# Nanobody edits against a Bacteroides DUF559 protein

The target was a DUF559 domain-containing protein from unclassified Bacteroides: MNITEVNNNEYTHPAAERLWQMLKDRQVKDLFFFHHCRVGMYTLEFYCPAVYLAVELYNETDSSDIPDAEREEYLEDCYGIRIIRFGRQEVLDEPSHVQNEIVRQVEGRMFCEEEPKPHS

The starting nanobody, numbered sequentially along its chain, was: QVQLQESGGGLVQAGDSLRLSCAASGRPLLQFAVGWFRQAPGKEREFVAASFIETYYADSVKGRFTISRNNAKNTVYLQMNSLKPEDTAVYYCVAREYPPDPNLPSPEDYDYWGQGTQVTVSS

The two are predicted to dock like this:
């Protein structure tokens, strides 16, 4: 980690960097992922607007790091956004599995006939 | 290169609804931020709607118009409800490659333009 990231907080965790390296620069099916993207009242860590898919990390060692059902319902109902989550250690230990699952989720949504919900 | 072709324009009465379609060819629309502009005779091109991270609308159409897309058909739509004579214009489908932070209301931010479809709203 460079000096700006060595404060050893969650924003600089190696798993987050590894996941971003899998997603950036249109590497997944030639689609663009945003890093830290605001949607409505929430911020998504990794988000692909083309397929309405967000990717997030959770800390397996923190029992309070669980999905926020209200947030997920809001994003799904108002924006049609699906969130998939991976454990930090899962990303570091099984990167090919994580990458394959992201590709599979993206491909399943690329040519869906469902229209996104409008937001006014 | 992506090519855009609008359809669905026509002559309608005030209060009517109309749905514009924009078929894309050459590249998948899901690779682009997409939108609609319009131009009335003697006026500058006016932003109508865009689908980027969220959907965005000009104040004059908010609540009446809805942008949407169907990725399987490679098509973007503009549903126009409660039409007014002031909505009379040629409507253009537009697209740009995703980079962050475009100036969505600016015509100069869009690299690809359709030929336009005429919408005329009589009173």
């Amino acid at each position: 980690m460079n000096i700006t990231e060595v404060n050893n907080n969650e924003y600089t965790h190696p798993a987050a960097e590894r996941l971003w390296q899998m997603l950036k620069d249109r590497q997944v099916k030639d689609l663009f992922f945003f890093h830290h993207c605001r949607v409505g009242m929430y911020t998504l860590e990794f988000y692909c607007p083309a397929v309405y898919l967000a990717v997030e990390l959770y800390n397996e060692t923190d029992s309070s790091d669980i999905p926020d059902a209200e947030r997920e319902e809001y994003l799904e109902d108002c924006y049609g956004i699906r969130i998939i989550r991976f454990g930090r250690q899962e990303v570091l230990d099984e990167p090919s599995h994580v990458q394959n699952e992201i590709v599979r989720q993206v491909e399943g949504r690329m040519f869906c006939e469902e229209e996104p919900k409008p937001h006014s | 290169q992506v090519q855009l072709q609008e359809s669905g324009g026509g002559l309608v009465q005030a209060g009517d609804s109309l749905r514009l379609s924009c078929a894309a060819s050459g590249r998948p629309l899901l690779q682009f931020a997409v939108g609609w502009f319009r131009q009335a005779p003697g006026k500058e091109r006016e932003f109508v709607a865009a689908s980027f991270i969220e959907t965005y609308y000009a104040d004059s159409v908010k609540g009446r118009f809805t942008i949407s897309r169907n990725n399987a058909k490679n098509t973007v739509y503009l549903q126009m409800n409660s039409l007014k004579p002031e909505d009379t214009a040629v409507y253009y489908c537009v697209a740009r490659e995703y980079p962050p932070d475009p100036n969505l209301p600016s015509p100069e931010d869009y690299d690809y333009w359709g030929q336009g479809t005429q919408v005329t709203v009589s009173s």

All structures and binding effects here came from computation, not experiment.

## The three CDRs

The first variant combined Leu30→Ile in CDR1 with Tyr98→Leu in CDR3. Leu30 had rested against the target's Leu31, Ala50 and Met110, and Tyr98 against its Phe32, Phe34 and Pro49. Predicted affinity fell, and the starting design remained the incumbent. No reliable binding mode emerged, so keeping both side chains hydrophobic was apparently not enough.

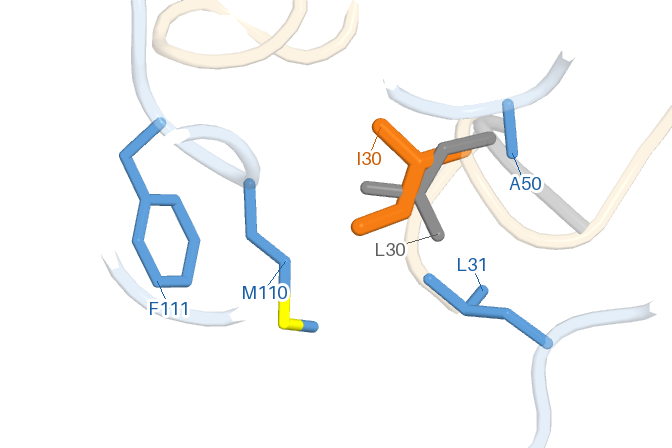
Leu30→Ile is shown with the old side chain gray, the new one orange, and target Leu31, Ala50, Met110 and Phe111 blue. The close-ups each come from a single predicted structure, whose polar contacts are dashed; the text goes by what most predictions agree on, which may be fewer bonds.

In CDR2, Ile53→Tyr came with Glu54→Arg. Ile53 had touched target Phe34 and Cys37, while Glu54 hydrogen-bonded to the target's Gly40 backbone and lay against its Tyr79. This variant underperformed badly in silico and could not be placed with confidence. A ring at 53 may have been too bulky, though the charge reversal could also have contributed.

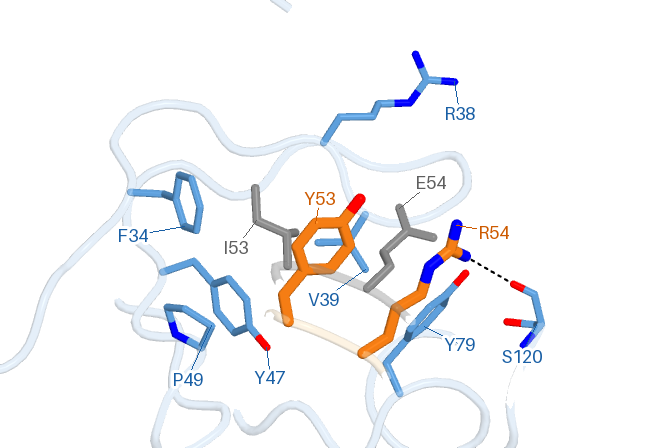
Ile53→Tyr and Glu54→Arg are shown with target Phe34, Arg38, Val39, Tyr47 and Tyr79.

Phe52→Leu and Tyr57→Phe altered one ring that met target Phe34 and another that grazed target His119. Predicted binding was essentially unchanged, and neither edit was kept. Leu52 only brushed target Pro49, Phe57 had no lasting partner, and binder Gln31 gained a backbone hydrogen bond to target Arg26. The ring at 52 seemed dispensable, unless that new bond masked its loss.

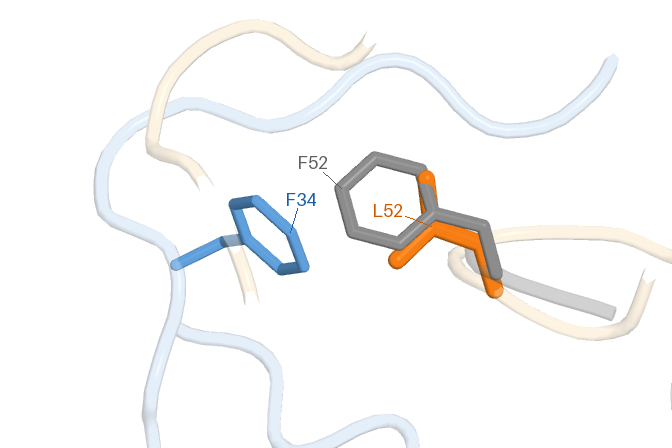
Phe52→Leu is shown beside target Phe34.

Pro99→Arg and Pro100→Arg replaced two CDR3 residues that had no stable contact with the target. Predicted affinity rose, and this variant became the incumbent. Arg100 lay against target Phe34 and hydrogen-bonded to the target's His35 backbone, whereas Arg99 merely skimmed its Phe32 and Phe34. Arginine's aliphatic stem and polar tip plausibly suited a ring beside exposed backbone, but removing the prolines may also have let the loop settle differently.

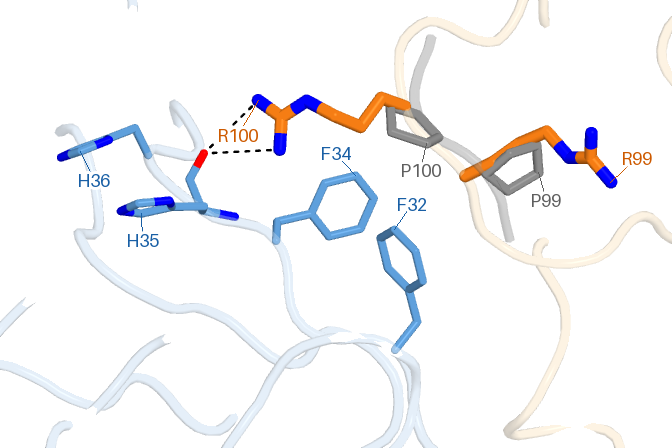
Pro99→Arg and Pro100→Arg are shown with target Phe32, Phe34, His35 and His36.

## The target's Phe34 and Met110 patches

Phe52→Tyr added a hydroxyl to a ring touching target Phe34. Its companion, Tyr98→Phe, removed one from a residue that contacted target Phe32, Phe34 and Pro49 and now made a backbone hydrogen bond to target Arg26. The pair was expected to hurt and was dropped. Tyr52 kept its partner and added target Ile3, while Phe98 exchanged target Phe34 for Ala50. These modest shifts did not explain the decline.

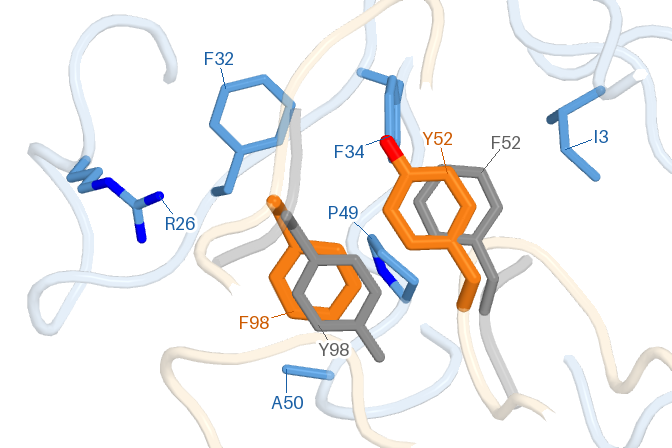
Phe52→Tyr and Tyr98→Phe are shown among target Ile3, Arg26, Phe32, Phe34, Pro49 and Ala50.

Leu30→Asp was then paired with Tyr98→Ile. The incumbent's Leu30 sat among target Leu31, Ala50, Met110 and Phe111, and its Tyr98 covered target Phe32, Phe34 and Pro49. Predicted binding was greatly reduced, with no dependable model of the complex. Burying a carboxylate among nonpolar groups probably cost a good deal, and isoleucine may have reached the target's rings poorly.

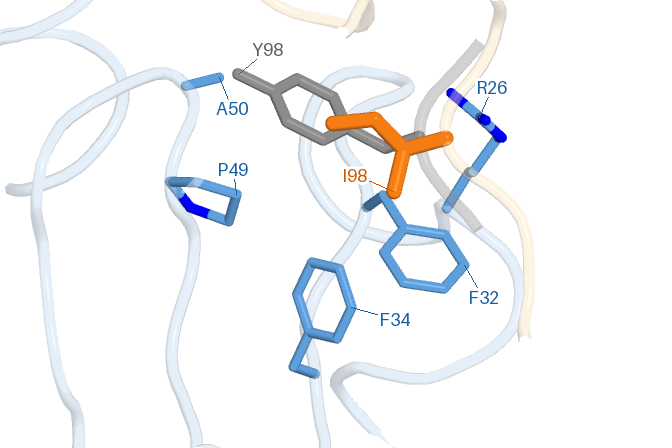
Tyr98→Ile is overlaid on the earlier design's pose, with target Arg26, Phe32, Phe34, Pro49 and Ala50.

Leu30→Tyr put a ring at the same Met110 patch, while Ile53→Leu reshaped the side chain touching target Phe34 and Cys37. The variant underperformed the incumbent in silico. Leu53 extended its contacts to target Tyr47 and Pro49, but Tyr30 scarcely reached target Ala50 and Met110, and binder Arg27 came near the like-charged target Arg26. Poorer packing at 30, perhaps with that repulsion, may have outweighed the broader contact at 53.

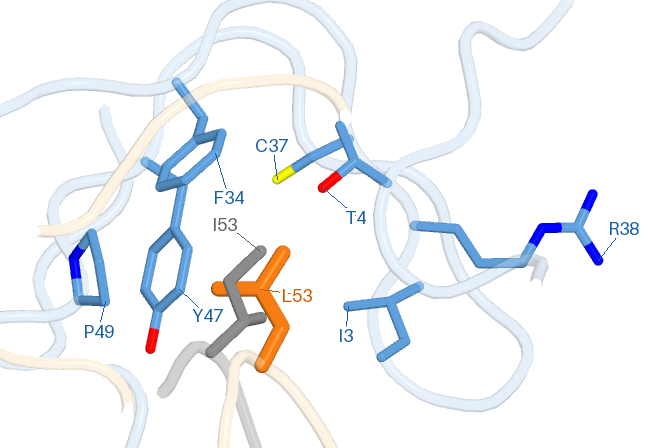
Ile53→Leu is shown with target Phe34, Cys37, Tyr47 and Pro49.

## Around the target's His35 and Gly40

Glu54→Lys and Arg100→Tyr changed two residues that bonded to target backbone. Glu54 had hydrogen-bonded to the target's Gly40 and Tyr79 and leaned on its Val39 and Tyr79, while Arg100 engaged its Phe34 and His35. Predicted affinity held about level, so the incumbent stayed. Tyr100 reproduced the arginine's contacts, but Lys54 kept only the packing against Tyr79. Binder Ile53 gained a backbone hydrogen bond to target Tyr47, while binder Leu30, Asn71 and Tyr98 lost links to target Leu31, Ala50 and Arg26, respectively. Neither original charge appeared essential.

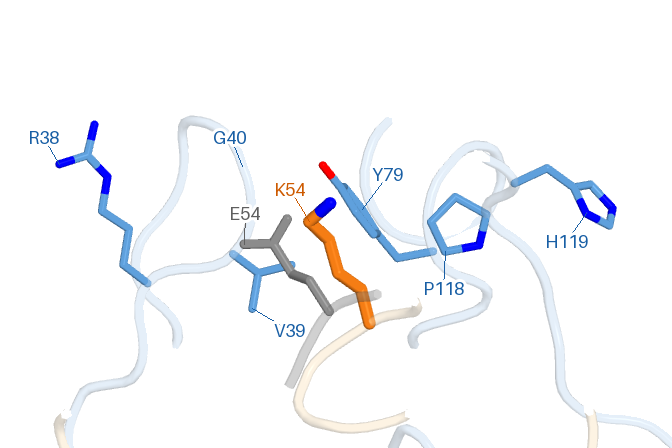
Glu54→Lys is shown with target Arg38, Val39, Gly40 and Tyr79.

Next came Thr55→Asp and Arg99→Ser. Thr55 had lightly touched target His119, as Arg99 had target Phe32 and Phe34. Predicted binding hardly moved, and the edits were not carried forward. Asp55 found no steady partner and Ser99 kept the same glancing contacts, suggesting that neither original side chain contributed much.

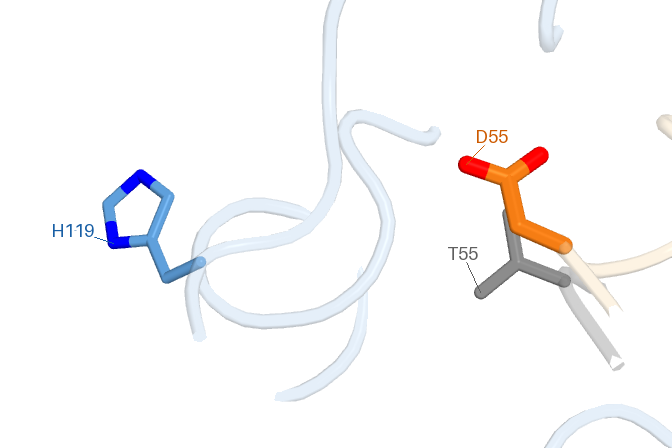
Thr55→Asp is shown with target His119.

Leu30→Ala shortened the side chain on the target's Met110 patch, and Glu54→Phe replaced the hydrogen-bonding partner of its Gly40 and Tyr79. Predicted affinity fell steeply, leaving no trustworthy pose. Alanine probably left the patch poorly covered, and a phenyl ring could not make glutamate's bonds. Since lysine had been tolerated without them, the truncation was the likelier cause, though it was not tested alone.

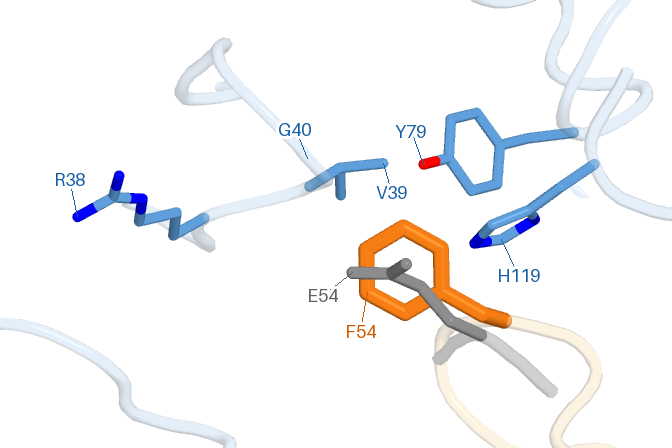
Glu54→Phe is shown with target Arg38, Val39, Gly40, Tyr79 and His119.

Ile53→Asp introduced a charge where the binder met target Phe34 and Cys37, and Arg100→Ile removed one where it met target Phe34 and His35. Together they were expected to hurt severely. The binder's placement became uncertain, possibly because aspartate had to shed water against a nonpolar surface, while isoleucine offered no side-chain hydrogen bond.

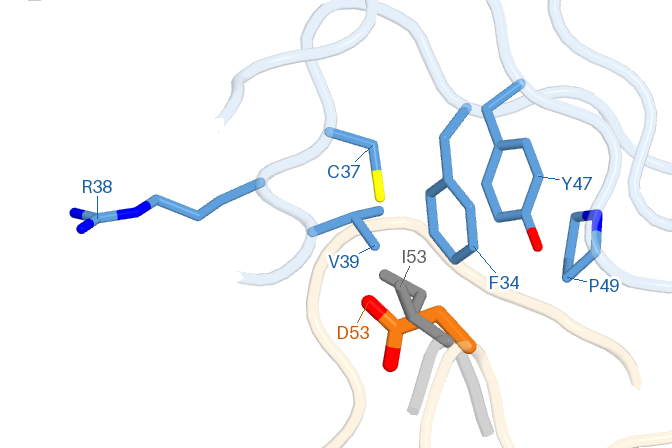
Ile53→Asp is shown among target Phe34, Cys37, Val39, Tyr47 and Pro49.

Tyr98→Met and Arg100→Lys altered the CDR3 residues that between them engaged target Arg26, Phe32, Phe34, His35 and Pro49. In silico the variant roughly matched the incumbent, which was retained. Met98 held only target Phe32, Lys100 just grazed target Phe32 and Phe34, and binder Arg27 approached target Arg26. The thinner interface did not account for the tie, but it suggested that neither a ring at 98 nor the His35 bond was indispensable.

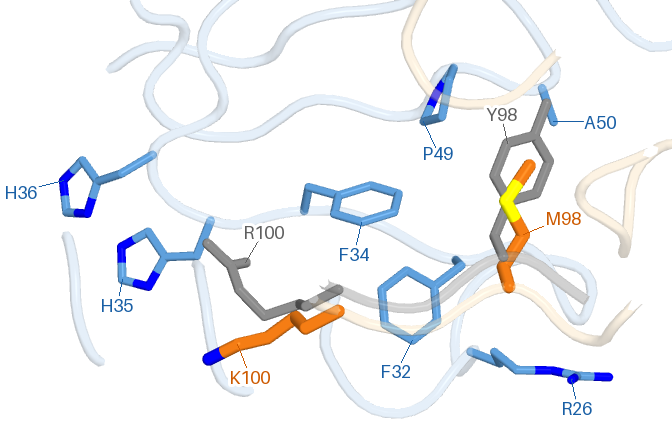
Tyr98→Met and Arg100→Lys are shown with target Arg26, Phe32, Phe34, His35 and Pro49.

## The hydrophobic patches and the target's Asp30 loop

Leu30→Tyr returned, now with Arg99→Tyr. The leucine had nestled against target Leu31, Ala50, Met110 and Phe111, while the arginine only skirted target Phe32 and Phe34. Predicted binding was sharply reduced, and no convincing complex formed. Tyrosine again seemed a poor fit at 30. The steeper drop suggested either that Tyr99 added a penalty or that Leu53 had cushioned the earlier variant.

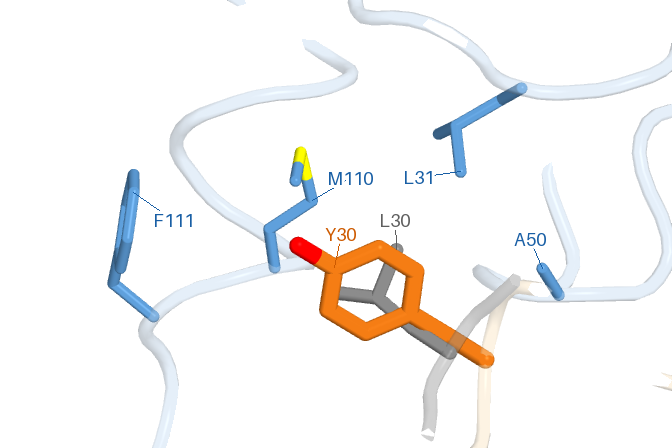
Leu30→Tyr is shown with target Leu31, Ala50, Met110 and Phe111.

Ile53→Val trimmed a carbon from the side chain against target Phe34 and Cys37, and Pro105→Leu changed a CDR3 residue with no persistent target contact. This variant outperformed in silico and became the incumbent. Val53 kept both partners and Leu105 still had none, while binder Asn71 lost its bond to the target's Ala50 backbone and binder Tyr98 left target Phe34. The contacts gave no clear explanation, although an easier fit at 53 or a shift in CDR3 was possible.

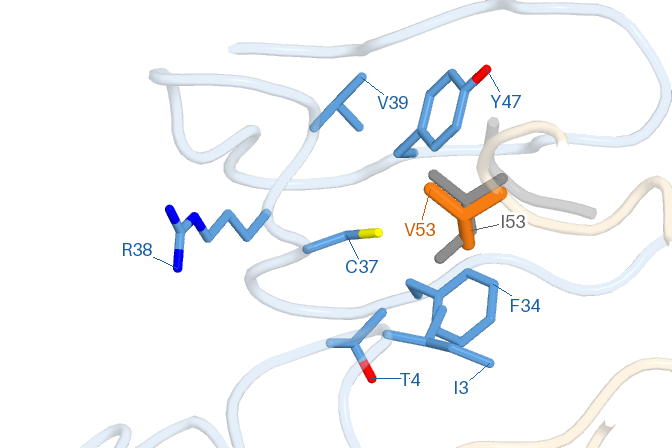
Ile53→Val is shown with target Phe34, Cys37, Val39 and Tyr47.

On that background, Gln31→Tyr was combined with Tyr98→Trp. Gln31 had hydrogen-bonded to target Asp30, and Tyr98 lay on target Phe32 and Pro49. Predicted binding improved, and both edits were kept. Tyr31 hydrogen-bonded to the target's Lys29 backbone and packed along its Asp30 and Leu31, Trp98 retained the old partners, and binder Arg27 gained a salt bridge to target Asp30. The new contacts pointed toward CDR1, but the broader indole at 98 may have contributed too.

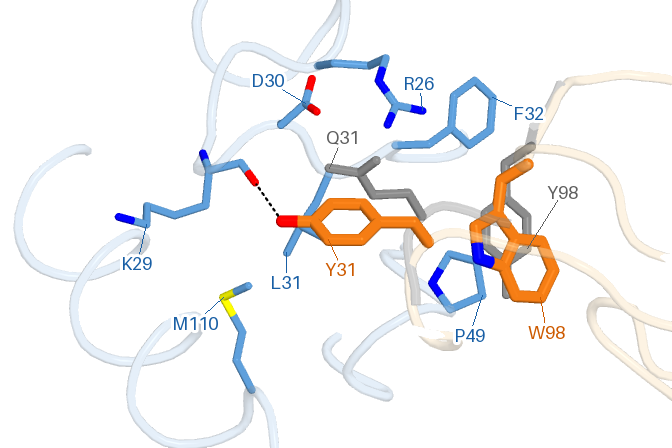
Gln31→Tyr and Tyr98→Trp are shown with target Lys29, Asp30, Leu31, Phe32 and Pro49.

Tyr31→Asn shrank the residue spanning target Lys29, Asp30 and Leu31, while Arg100→Phe replaced the one bonded to the target's His35 backbone. Predicted affinity fell a long way, and the incumbent stood. Asn31 made only faint contact with target Arg26, Asp30 and Leu31, and binder Arg27 lost its salt bridge. Phe100 and Trp98 both settled against target Phe34, which apparently could not repay the lost polar bonds and CDR1 packing.

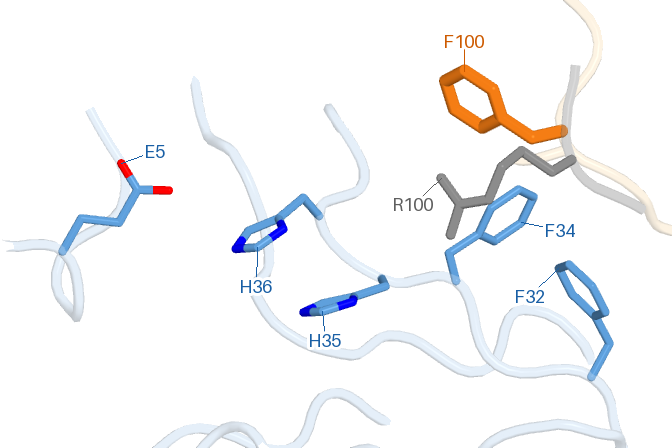
Arg100→Phe is shown with target Glu5, Phe32, Phe34, His35 and His36.

## The whole interface

The best design carried Gln31→Tyr, Ile53→Val, Tyr98→Trp, Pro99→Arg, Pro100→Arg and Pro105→Leu. It far outperformed the starting nanobody in silico, with a confidently modelled interface.

Its sequence was: QVQLQESGGGLVQAGDSLRLSCAASGRPLLYFAVGWFRQAPGKEREFVAASFVETYYADSVKGRFTISRNNAKNTVYLQMNSLKPEDTAVYYCVAREWRRDPNLLSPEDYDYWGQGTQVTVSS

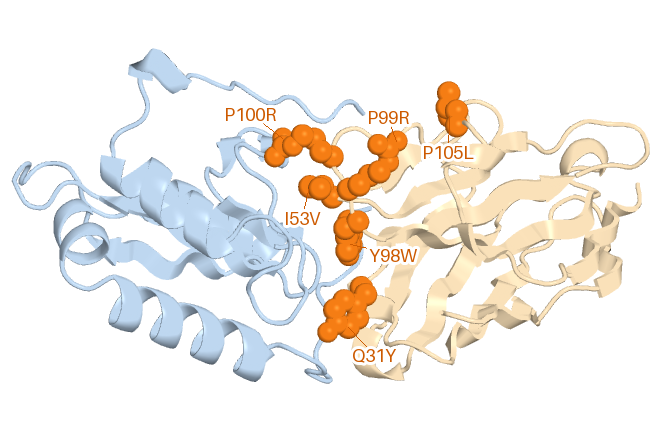
The final complex is shown with the target pale blue, the binder pale orange, and side chains that differ from the start as orange spheres.

The predictions favored well-fitted hydrophobic side chains bordered by hydrogen bonds to target backbone. In CDR1, that meant leucine at 30 against target Ala50, Met110 and Phe111, since every variant replacing it fared worse. They also favored tyrosine at 31, able both to pack and to bond along the target's Asp30 loop, with binder Arg27 supplying a salt bridge.

In CDR2, the preference was for a compact, β-branched hydrophobe at 53 against target Phe34, Cys37 and Val39. Glutamate at 54 bonded to target Gly40 and Tyr79, though lysine was tolerated. In CDR3, it was for a large side chain such as tryptophan at 98 over target Phe32 and Pro49, and a long hydrogen-bond donor at 100 near target His35, where arginine, tyrosine and lysine all served.

The predictions argued against changing Leu30, placing a charge or ring at 53, shortening 31, using leucine or isoleucine at 98, or making 100 purely nonpolar. Because every variant carried two edits, each of these preferences remained an inference.